The binder covered a broad surface of the bacterial small ribosomal subunit protein uS3, running from helices near the target's N-terminus across a long loop and onto neighbouring strands. This surface mixed aromatic and aliphatic side chains with charged groups and exposed backbone. The binder was an 82-residue miniprotein of four helices.

Target sequence: MGQKTNPIGFRIGINKDWYSRWFDDGKEMSKKLKEDTIIRRYLMERLKDGWVSRIEIERTSRKLRVIIFTARPGLVIGKGGDQVESLKAEIKKLIGWEEKEETEKSEKKGKTEKKDSFQLDVKEIKVPELDARLVAYQIARQIEKRVSYRRAMKRAVQNAIRFGAKGIKVKCSGRLGGAEIARSEWYKEGRTPLHTIDANIDYWTDTAFTTAGTVGVKVWIFKEGVE

Starting binder: GEEMIIENLRIIGETDDGKQMLMQMMVNILRPAQDEEMAERYMERLERALNEDDFKEVHETFLEAIDDVQEKVKELEAEANQ

Backbone model:
Amino acid sequence: MGQKTNPIGFRIGINKDWYSRWFDDGKEMSKKLKEDTIIRRYLMERLKDGWVSRIEIERTSRKLRVIIFTARPGLVIGKGGDQVESLKAEIKKLIGWEEKEETEKSEKKGKTEKKDSFQLDVKEIKVPELDARLVAYQIARQIEKRVSYRRAMKRAVQNAIRFGAKGIKVKCSGRLGGAEIARSEWYKEGRTPLHTIDANIDYWTDTAFTTAGTVGVKVWIFKEGVE
Amino acid sequence: GEEMIIENLRIIGETDDGKQMLMQMMVNILRPAQDEEMAERYMERLERALNEDDFKEVHETFLEAIDDVQEKVKELEAEANQ
């Protein structure tokens, strides 16, 4: 779980057997999920002001790689890299990750490197306009600051298309514009889901807290397919 | 078994990021059906179950969505093969 390569479409065999194996892979899966939860909880709380879109966790048999995707890498890395080193150290402590290099290494050369099997990377989101979490966040904050919800939605849609999204849908629900009766409005542009079987779909939600109540924000961004 | 699946869903759902990952997984499950109304219905049901921390309902929502998607894909394949 928490891996970058989430299940793809029905053609790859999404069915109840696949679903069951994904979540009922014994105690090893539960251990991995608990580690992922600890890592995600710590990072999202520590970096709540760091414009983090998502955290991807990759595992091989010998390595654990945590990737923080952010629109503002400098906020995550810190001056001279001290924050990222602090994050790495704390995560290792929280999950009990020790470099137990009891295995003697038959090496031909260069036995001075103790490669850390835990890796923490920070990657920049260069186009936040194509990131569903950041788009949903911005729309919600604009609504809270009394920007016209229609303008916020239309601007997000226009920007996503301008920056190359194959399609986008934005939906807001609630007392839009302070209206007495809650309703939903949506705008979409570009390809529909019917034409995007191989497309990568990025989905996220946020909530705007206004004096008239809450407004839910949902964003769907259809991007170039990935393999 | 089923109890382990529900427990693993609960573990994932302990964080907002985990809940959003489950929502993304549902998006991926629903995509082959090419049915916006079905997708909206199941996404709303899943979101509600996650907000209530009802992981038995989360599990049932995934199972029913998979069934409905499989039925819809069979319909689409039948239309393409006429």

All structures and effects on binding described here came from computer prediction, not from experiment. Each variant was built on, and compared with, the best design so far, called the baseline.

## Variant 1: I5V+I12W+D67W

With I5V+I12W+D67W in place, the binder was predicted to underperform the baseline. In helix 1, I5 had rested against target Y19, S20, F23 and D24, and I12 against target F23 and L33. In helix 4, D67 had formed a salt bridge with target K16. The variant could not be placed reliably, so its contacts were unknown. Shortening one hydrophobic side chain, enlarging another and removing a charge could each have hurt.

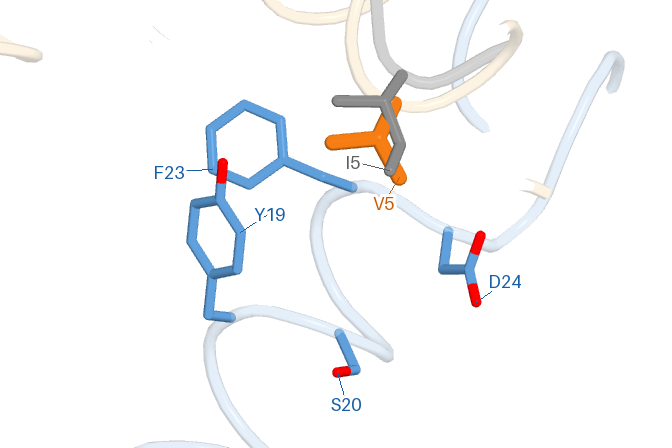
I5V beside target Y19, S20, F23 and D24, with the old side chain gray, the new one orange and target residues blue. Only one of the repeated predictions is pictured each time, with dashes for its possible hydrogen bonds; some don't hold up in repeat predictions, and the text doesn't count them.

## Variant 2: E40Y+M43Y+V73P

The E40Y+M43Y+V73P variant was expected to bind more weakly than the baseline. In helix 3, E40 had paired with target K169 and K171, while M43 lay against target Y203. V73, in helix 4, had no consistent target contact. No trustworthy binding geometry emerged. Tyrosine cannot replace glutamate's charge and proline tends to break helices, but the edits' effects could not be separated.

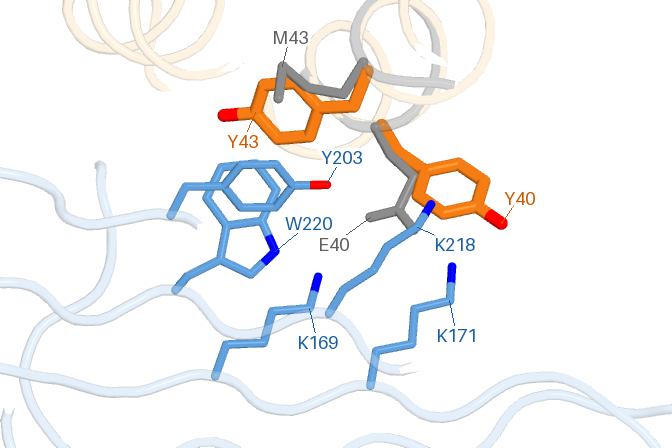
E40Y and M43Y laid onto the baseline pose, near target K169, K171 and Y203.

## Variant 3: I5V+I11M+D17L

The predicted outcome of I5V+I11M+D17L was a less stable complex. Besides trimming I5 again, this variant changed I11 in helix 1, which had nestled against target L33 and K34. It also neutralized D17 in helix 2, which had touched target M44 and formed a salt bridge with target R133. The model found no dependable pose. I5V had now appeared twice, but never alone, so its own cost remained unknown.

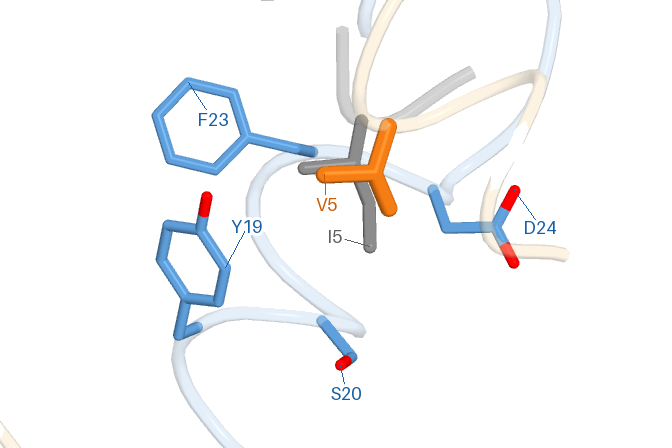
I5V with target Y19, S20, F23 and D24.

## Variant 4: E40W

Carrying only E40W, the binder was modelled as weaker than the baseline. Its placement was again uncertain, but this time a single edit was responsible. A large, neutral indole had replaced the carboxylate that paired with target K169 and K171. Together with the earlier tyrosine variant, this suggested that an acid suited these lysines better than an aromatic ring, whether through charge or size.

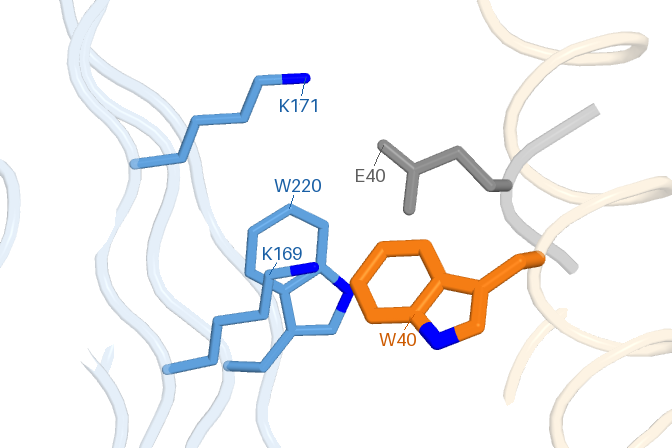
E40W near target K169, K171 and W220.

## Variant 5: M4R+Q20N+Q24K

The M4R+Q20N+Q24K variant was predicted to bind far more strongly than the baseline. In helix 1, M4 had only grazed the target, whereas R4 lay against target D25 and G26 and hydrogen-bonded to the D25 backbone. In helix 2, N20 kept glutamine's contact with target W204 and its hydrogen bond to target T205, and added a bond to the T205 backbone. K24 traded hydrogen bonds to the backbone of target I201 and Y203 for a salt bridge with target D202 and packing on Y203. Lysine plausibly suited this spot by offering both a positive tip and a nonpolar stem.

The binder also shifted, bringing its I12 onto target W22 and drawing its I5 away from target Y19, S20 and D24. No single edit could be credited from this comparison. All three were carried forward as the new baseline.

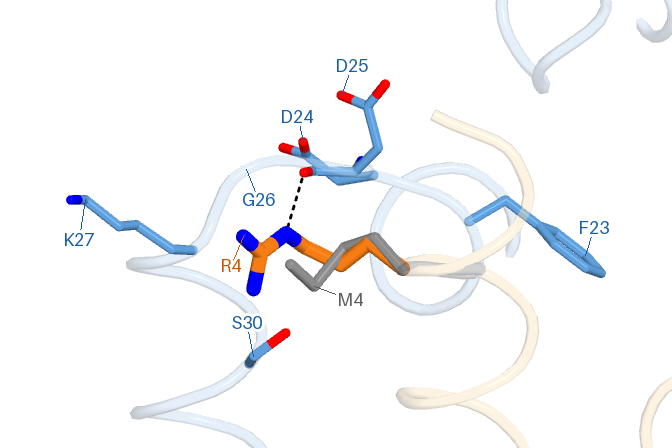
M4R beside target F23, D24, D25, G26, K27 and S30.

## Variant 6: K24R+V27Y+R31E

For K24R+V27Y+R31E, the computed outcome was a large destabilization of the complex. All three edits lay in helix 2. R24 kept the positive charge but lost lysine's contacts with target D202 and Y203, touching target I201 instead. Y27 retained valine's contact with I201 but exchanged Y203 for target L194. E31 lost arginine's hydrogen bond to the target A199 backbone and moved from I201 to target I197. The pose shifted too. Losing the hold on D202 and Y203 was a plausible cause, though not an isolated one.

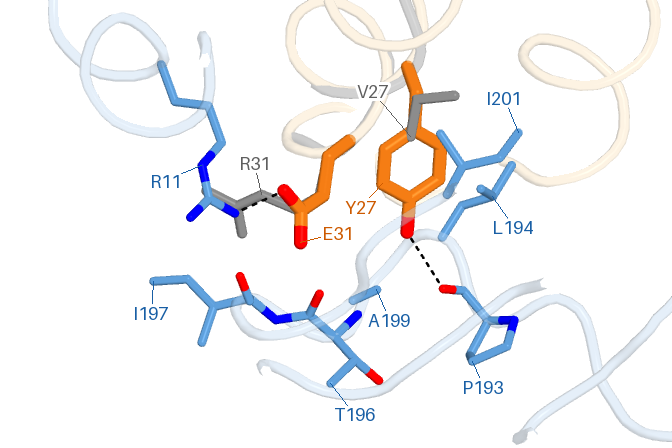
R31E and V27Y, with the old binder laid onto the new pose, near target L194, I197, A199 and I201.

## Variant 7: N8L+L9V+M25F

With N8L+L9V+M25F, the binder was predicted to fall far below the baseline. N8, in helix 1, had hydrogen-bonded to target S30 and the target D24 backbone, which a leucine side chain cannot do. Its neighbour L9 had no stable target contact in the baseline. M25, in helix 2, had fitted against target W18, Y19 and W22, where a rigid ring might adapt less easily than methionine. Without a credible pose, both explanations remained guesses.

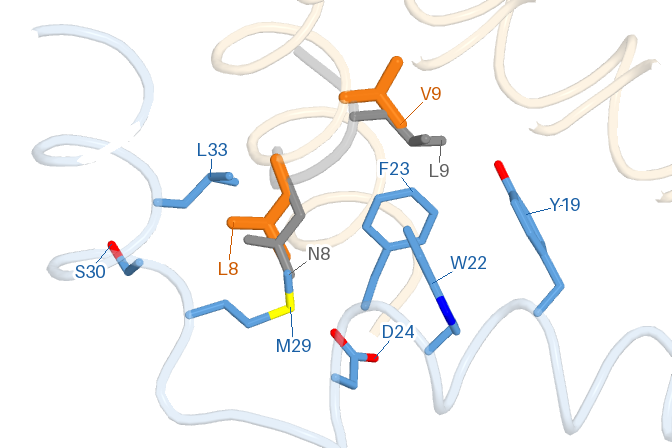
N8L and L9V near target W22, F23, D24, S30 and L33.

## Variant 8: I11V+M25F+L76V

Much weaker binding than the baseline was expected of I11V+M25F+L76V. Valine shortened the side chain at position 11 that had met target L33 and K34, while L76, in helix 4, had merely brushed target H195. The model could not settle on a placement. Sharing M25F with the previous variant cast suspicion on phenylalanine there, although both variants carried other edits.

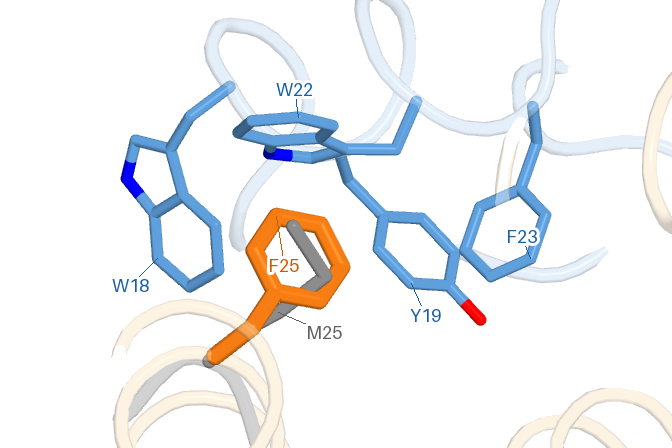
M25F laid onto the baseline pose, beside target W18, Y19, W22 and F23.

## Variant 9: N20Q

The modelled outcome of N20Q was a much less stable complex. Restoring the original glutamine preserved packing on target W204 but removed the hydrogen bonds to target T205 and its backbone. The binder shifted, and its R4 moved from target D25 to D24. This single edit showed that N20 mattered in the baseline. Both residues carry an amide, so the likely difference was reach: asparagine, one methylene shorter, seemed to hold that group at the right distance from T205.

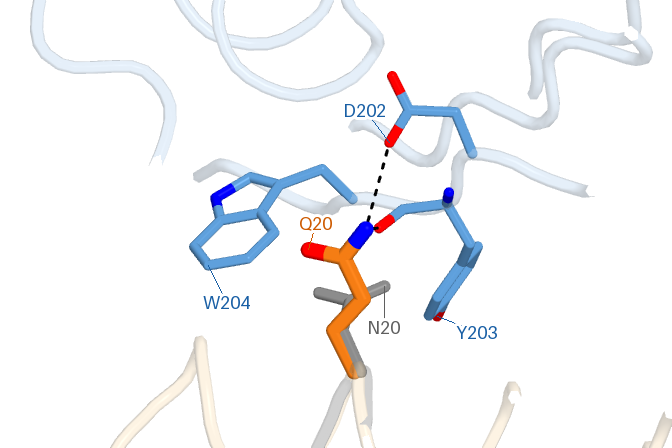
N20Q, with the old binder laid onto the new pose, near target D202, Y203 and W204.

## Variant 10: D17N+V27A+E36V

With D17N+V27A+E36V in place, the binder was predicted to trail the baseline by a wide margin. D17 had paired with target R133 and touched target W204, and E36, in helix 3, had paired with target K188. Both charges were removed, while alanine shrank the side chain that had lain on target I201 and Y203. No reliable pose was available to show which change counted most.

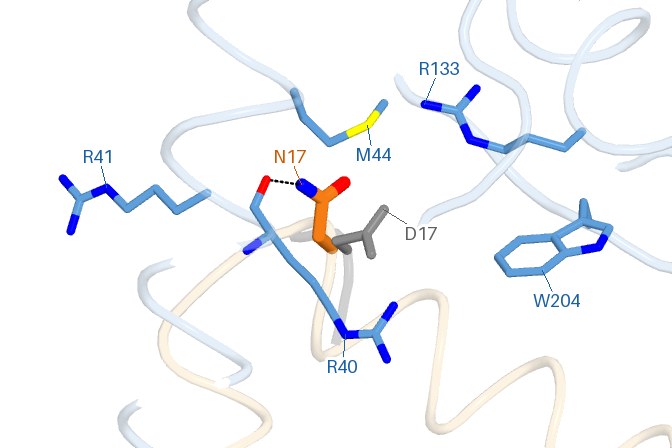
D17N near target R40, R41, M44, R133 and W204.

## Variant 11: D17Q

The D17Q variant was expected to bind far more weakly than the baseline. Glutamine stayed against target W204 but lost the salt bridge to target R133. In a shifted pose, it touched target R40, R54 and I55, hydrogen-bonding to R40 and the I55 backbone. These new contacts apparently did not compensate. Every variant that neutralized position 17 had ranked lower, suggesting that aspartate's charge helped hold helix 2 in place.

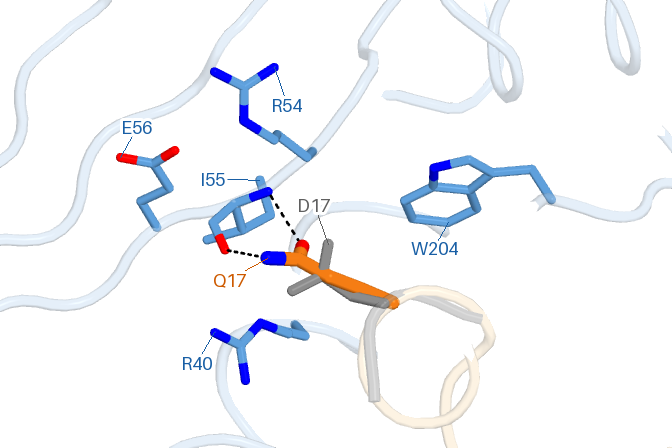
D17Q, with the old binder laid onto the new pose, near target R40, R54, I55 and W204.

## Variant 12: I12T+M21L+E47D

The predicted outcome of I12T+M21L+E47D was a strongly destabilized complex. Binder I12 had packed against target W22 and L33, but the smaller, more polar threonine hardly reached L33. In helix 2, L21 lost methionine's contact with target W204. In helix 3, D47 kept the salt bridge to target K218 and added a hydrogen bond to target Y203. The pose moved, and binder N20 lost its bonds to target T205. That loss and the poorer hydrophobic packing probably outweighed the gains.

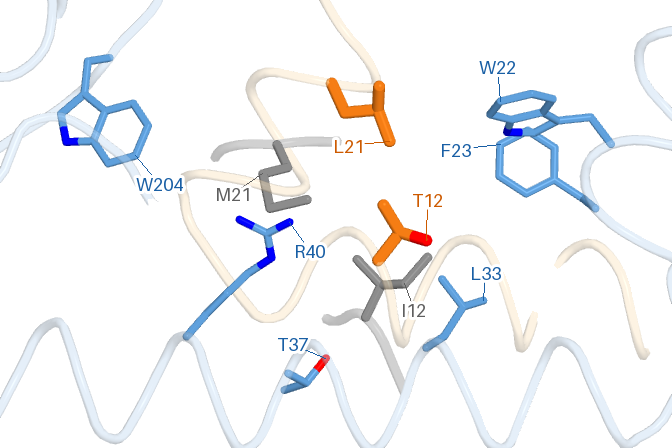
I12T and M21L near target W22, F23, L33 and W204.

## Variant 13: E14K+E36R+D67Y

Given E14K+E36R+D67Y, the binder was modelled as far weaker than the baseline. E14, in helix 1, had paired with target R41, and E36 with target K188. D67 had no persistent target contact in this baseline. Reversing the charges at 14 and 36 could have turned attraction into repulsion, but the placement was too uncertain to confirm it.

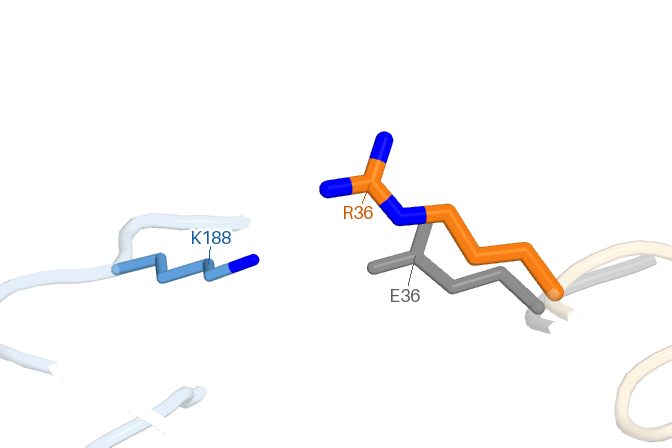
E36R laid onto the baseline pose, beside target K188.

## Variant 14: R31A

The R31A variant was predicted to bind more strongly than the baseline. Arginine had hydrogen-bonded to the target A199 backbone and packed on target I201, whereas alanine only skimmed target P193, L194, T196, A199 and I201. Elsewhere, binder E36 and A39 gained contact with L194, and binder I11 with target S30. Binder I12 lost target W22, and binder N28 lost target N200. Removing a long side chain may have let helix 3 settle against the target loop, a benefit apparently worth more than arginine's own contacts. R31A was carried forward into the new baseline.

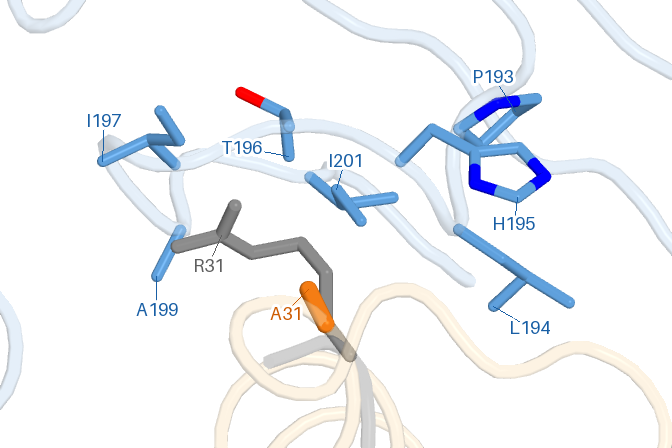
R31A beside target P193, L194, T196, A199 and I201.

## Variant 15: K24M+N28L+A31F

The computed outcome of K24M+N28L+A31F was a far less stable complex. M24 still touched target Y203 but could not form the salt bridge to target D202. L28, also in helix 2, kept asparagine's packing on target I201 without its hydrogen bond to that residue's backbone. F31 reached target T192, P193, A199, I201 and F222, yet binder E36 and A39 lost target L194, and binder V27 lost I201. Renewed crowding at 31 fitted the alanine result, though the missing polar contacts could equally have been responsible.

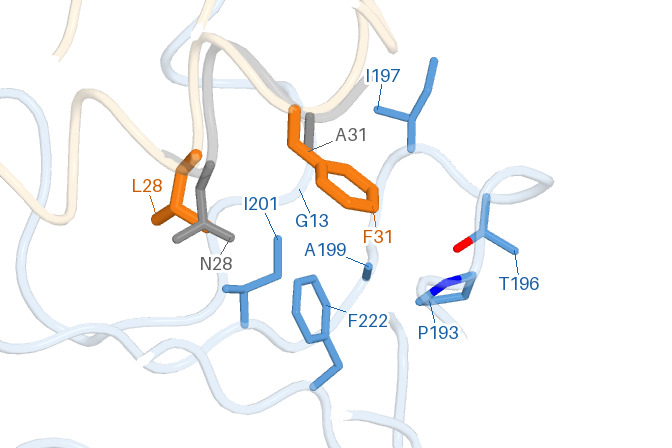
A31F and N28L near target P193, T196, A199, I201 and F222.

## What the predictions favored

The best design was variant 14, carrying M4R+Q20N+Q24K+R31A. It had a confidently modelled interface and was predicted to bind far better than the starting binder.

Final binder: GEERIIENLRIIGETDDGKNMLMKMMVNILAPAQDEEMAERYMERLERALNEDDFKEVHETFLEAIDDVQEKVKELEAEANQ

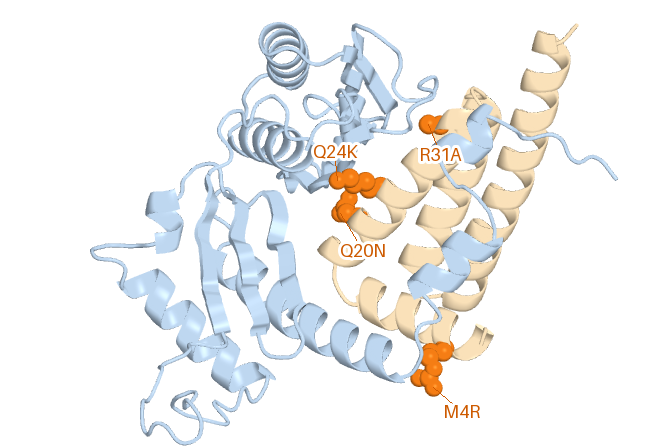
The final complex, with the target pale blue, the binder pale orange and side chains that differ from the start as orange spheres.

Single edits gave the clearest guidance. The predictions favored aspartate at binder position 17 for target R133, asparagine at 20 for target T205, and a small side chain, alanine, at 31 beside the target loop. They also preferred glutamate to tryptophan at 40, although E40's salt bridges were not among the final contacts.

Combined edits and the final model gave more tentative support to binder R4 near target G26 and K27, K24 for target D202, N8 for target S30, and N28 for the target I201 backbone. Acids at binder 14 and 47 matched target R41 and K218. The hydrophobic contacts favored aliphatic side chains: binder I5, L9, I11, I12 and M25 around target W22, F23 and L33, and M21, M23, V27 and M43 around target I201, Y203 and W204. Helix 4 covered target Y19 with H59, F62, L63 and I66.

The predictions argued against neutralizing position 17, lengthening the amide at 20 or placing bulk at 31. More broadly, variants that introduced aromatic rings or replaced paired polar groups with hydrophobic ones ranked lower, even when a new side chain touched more of the target.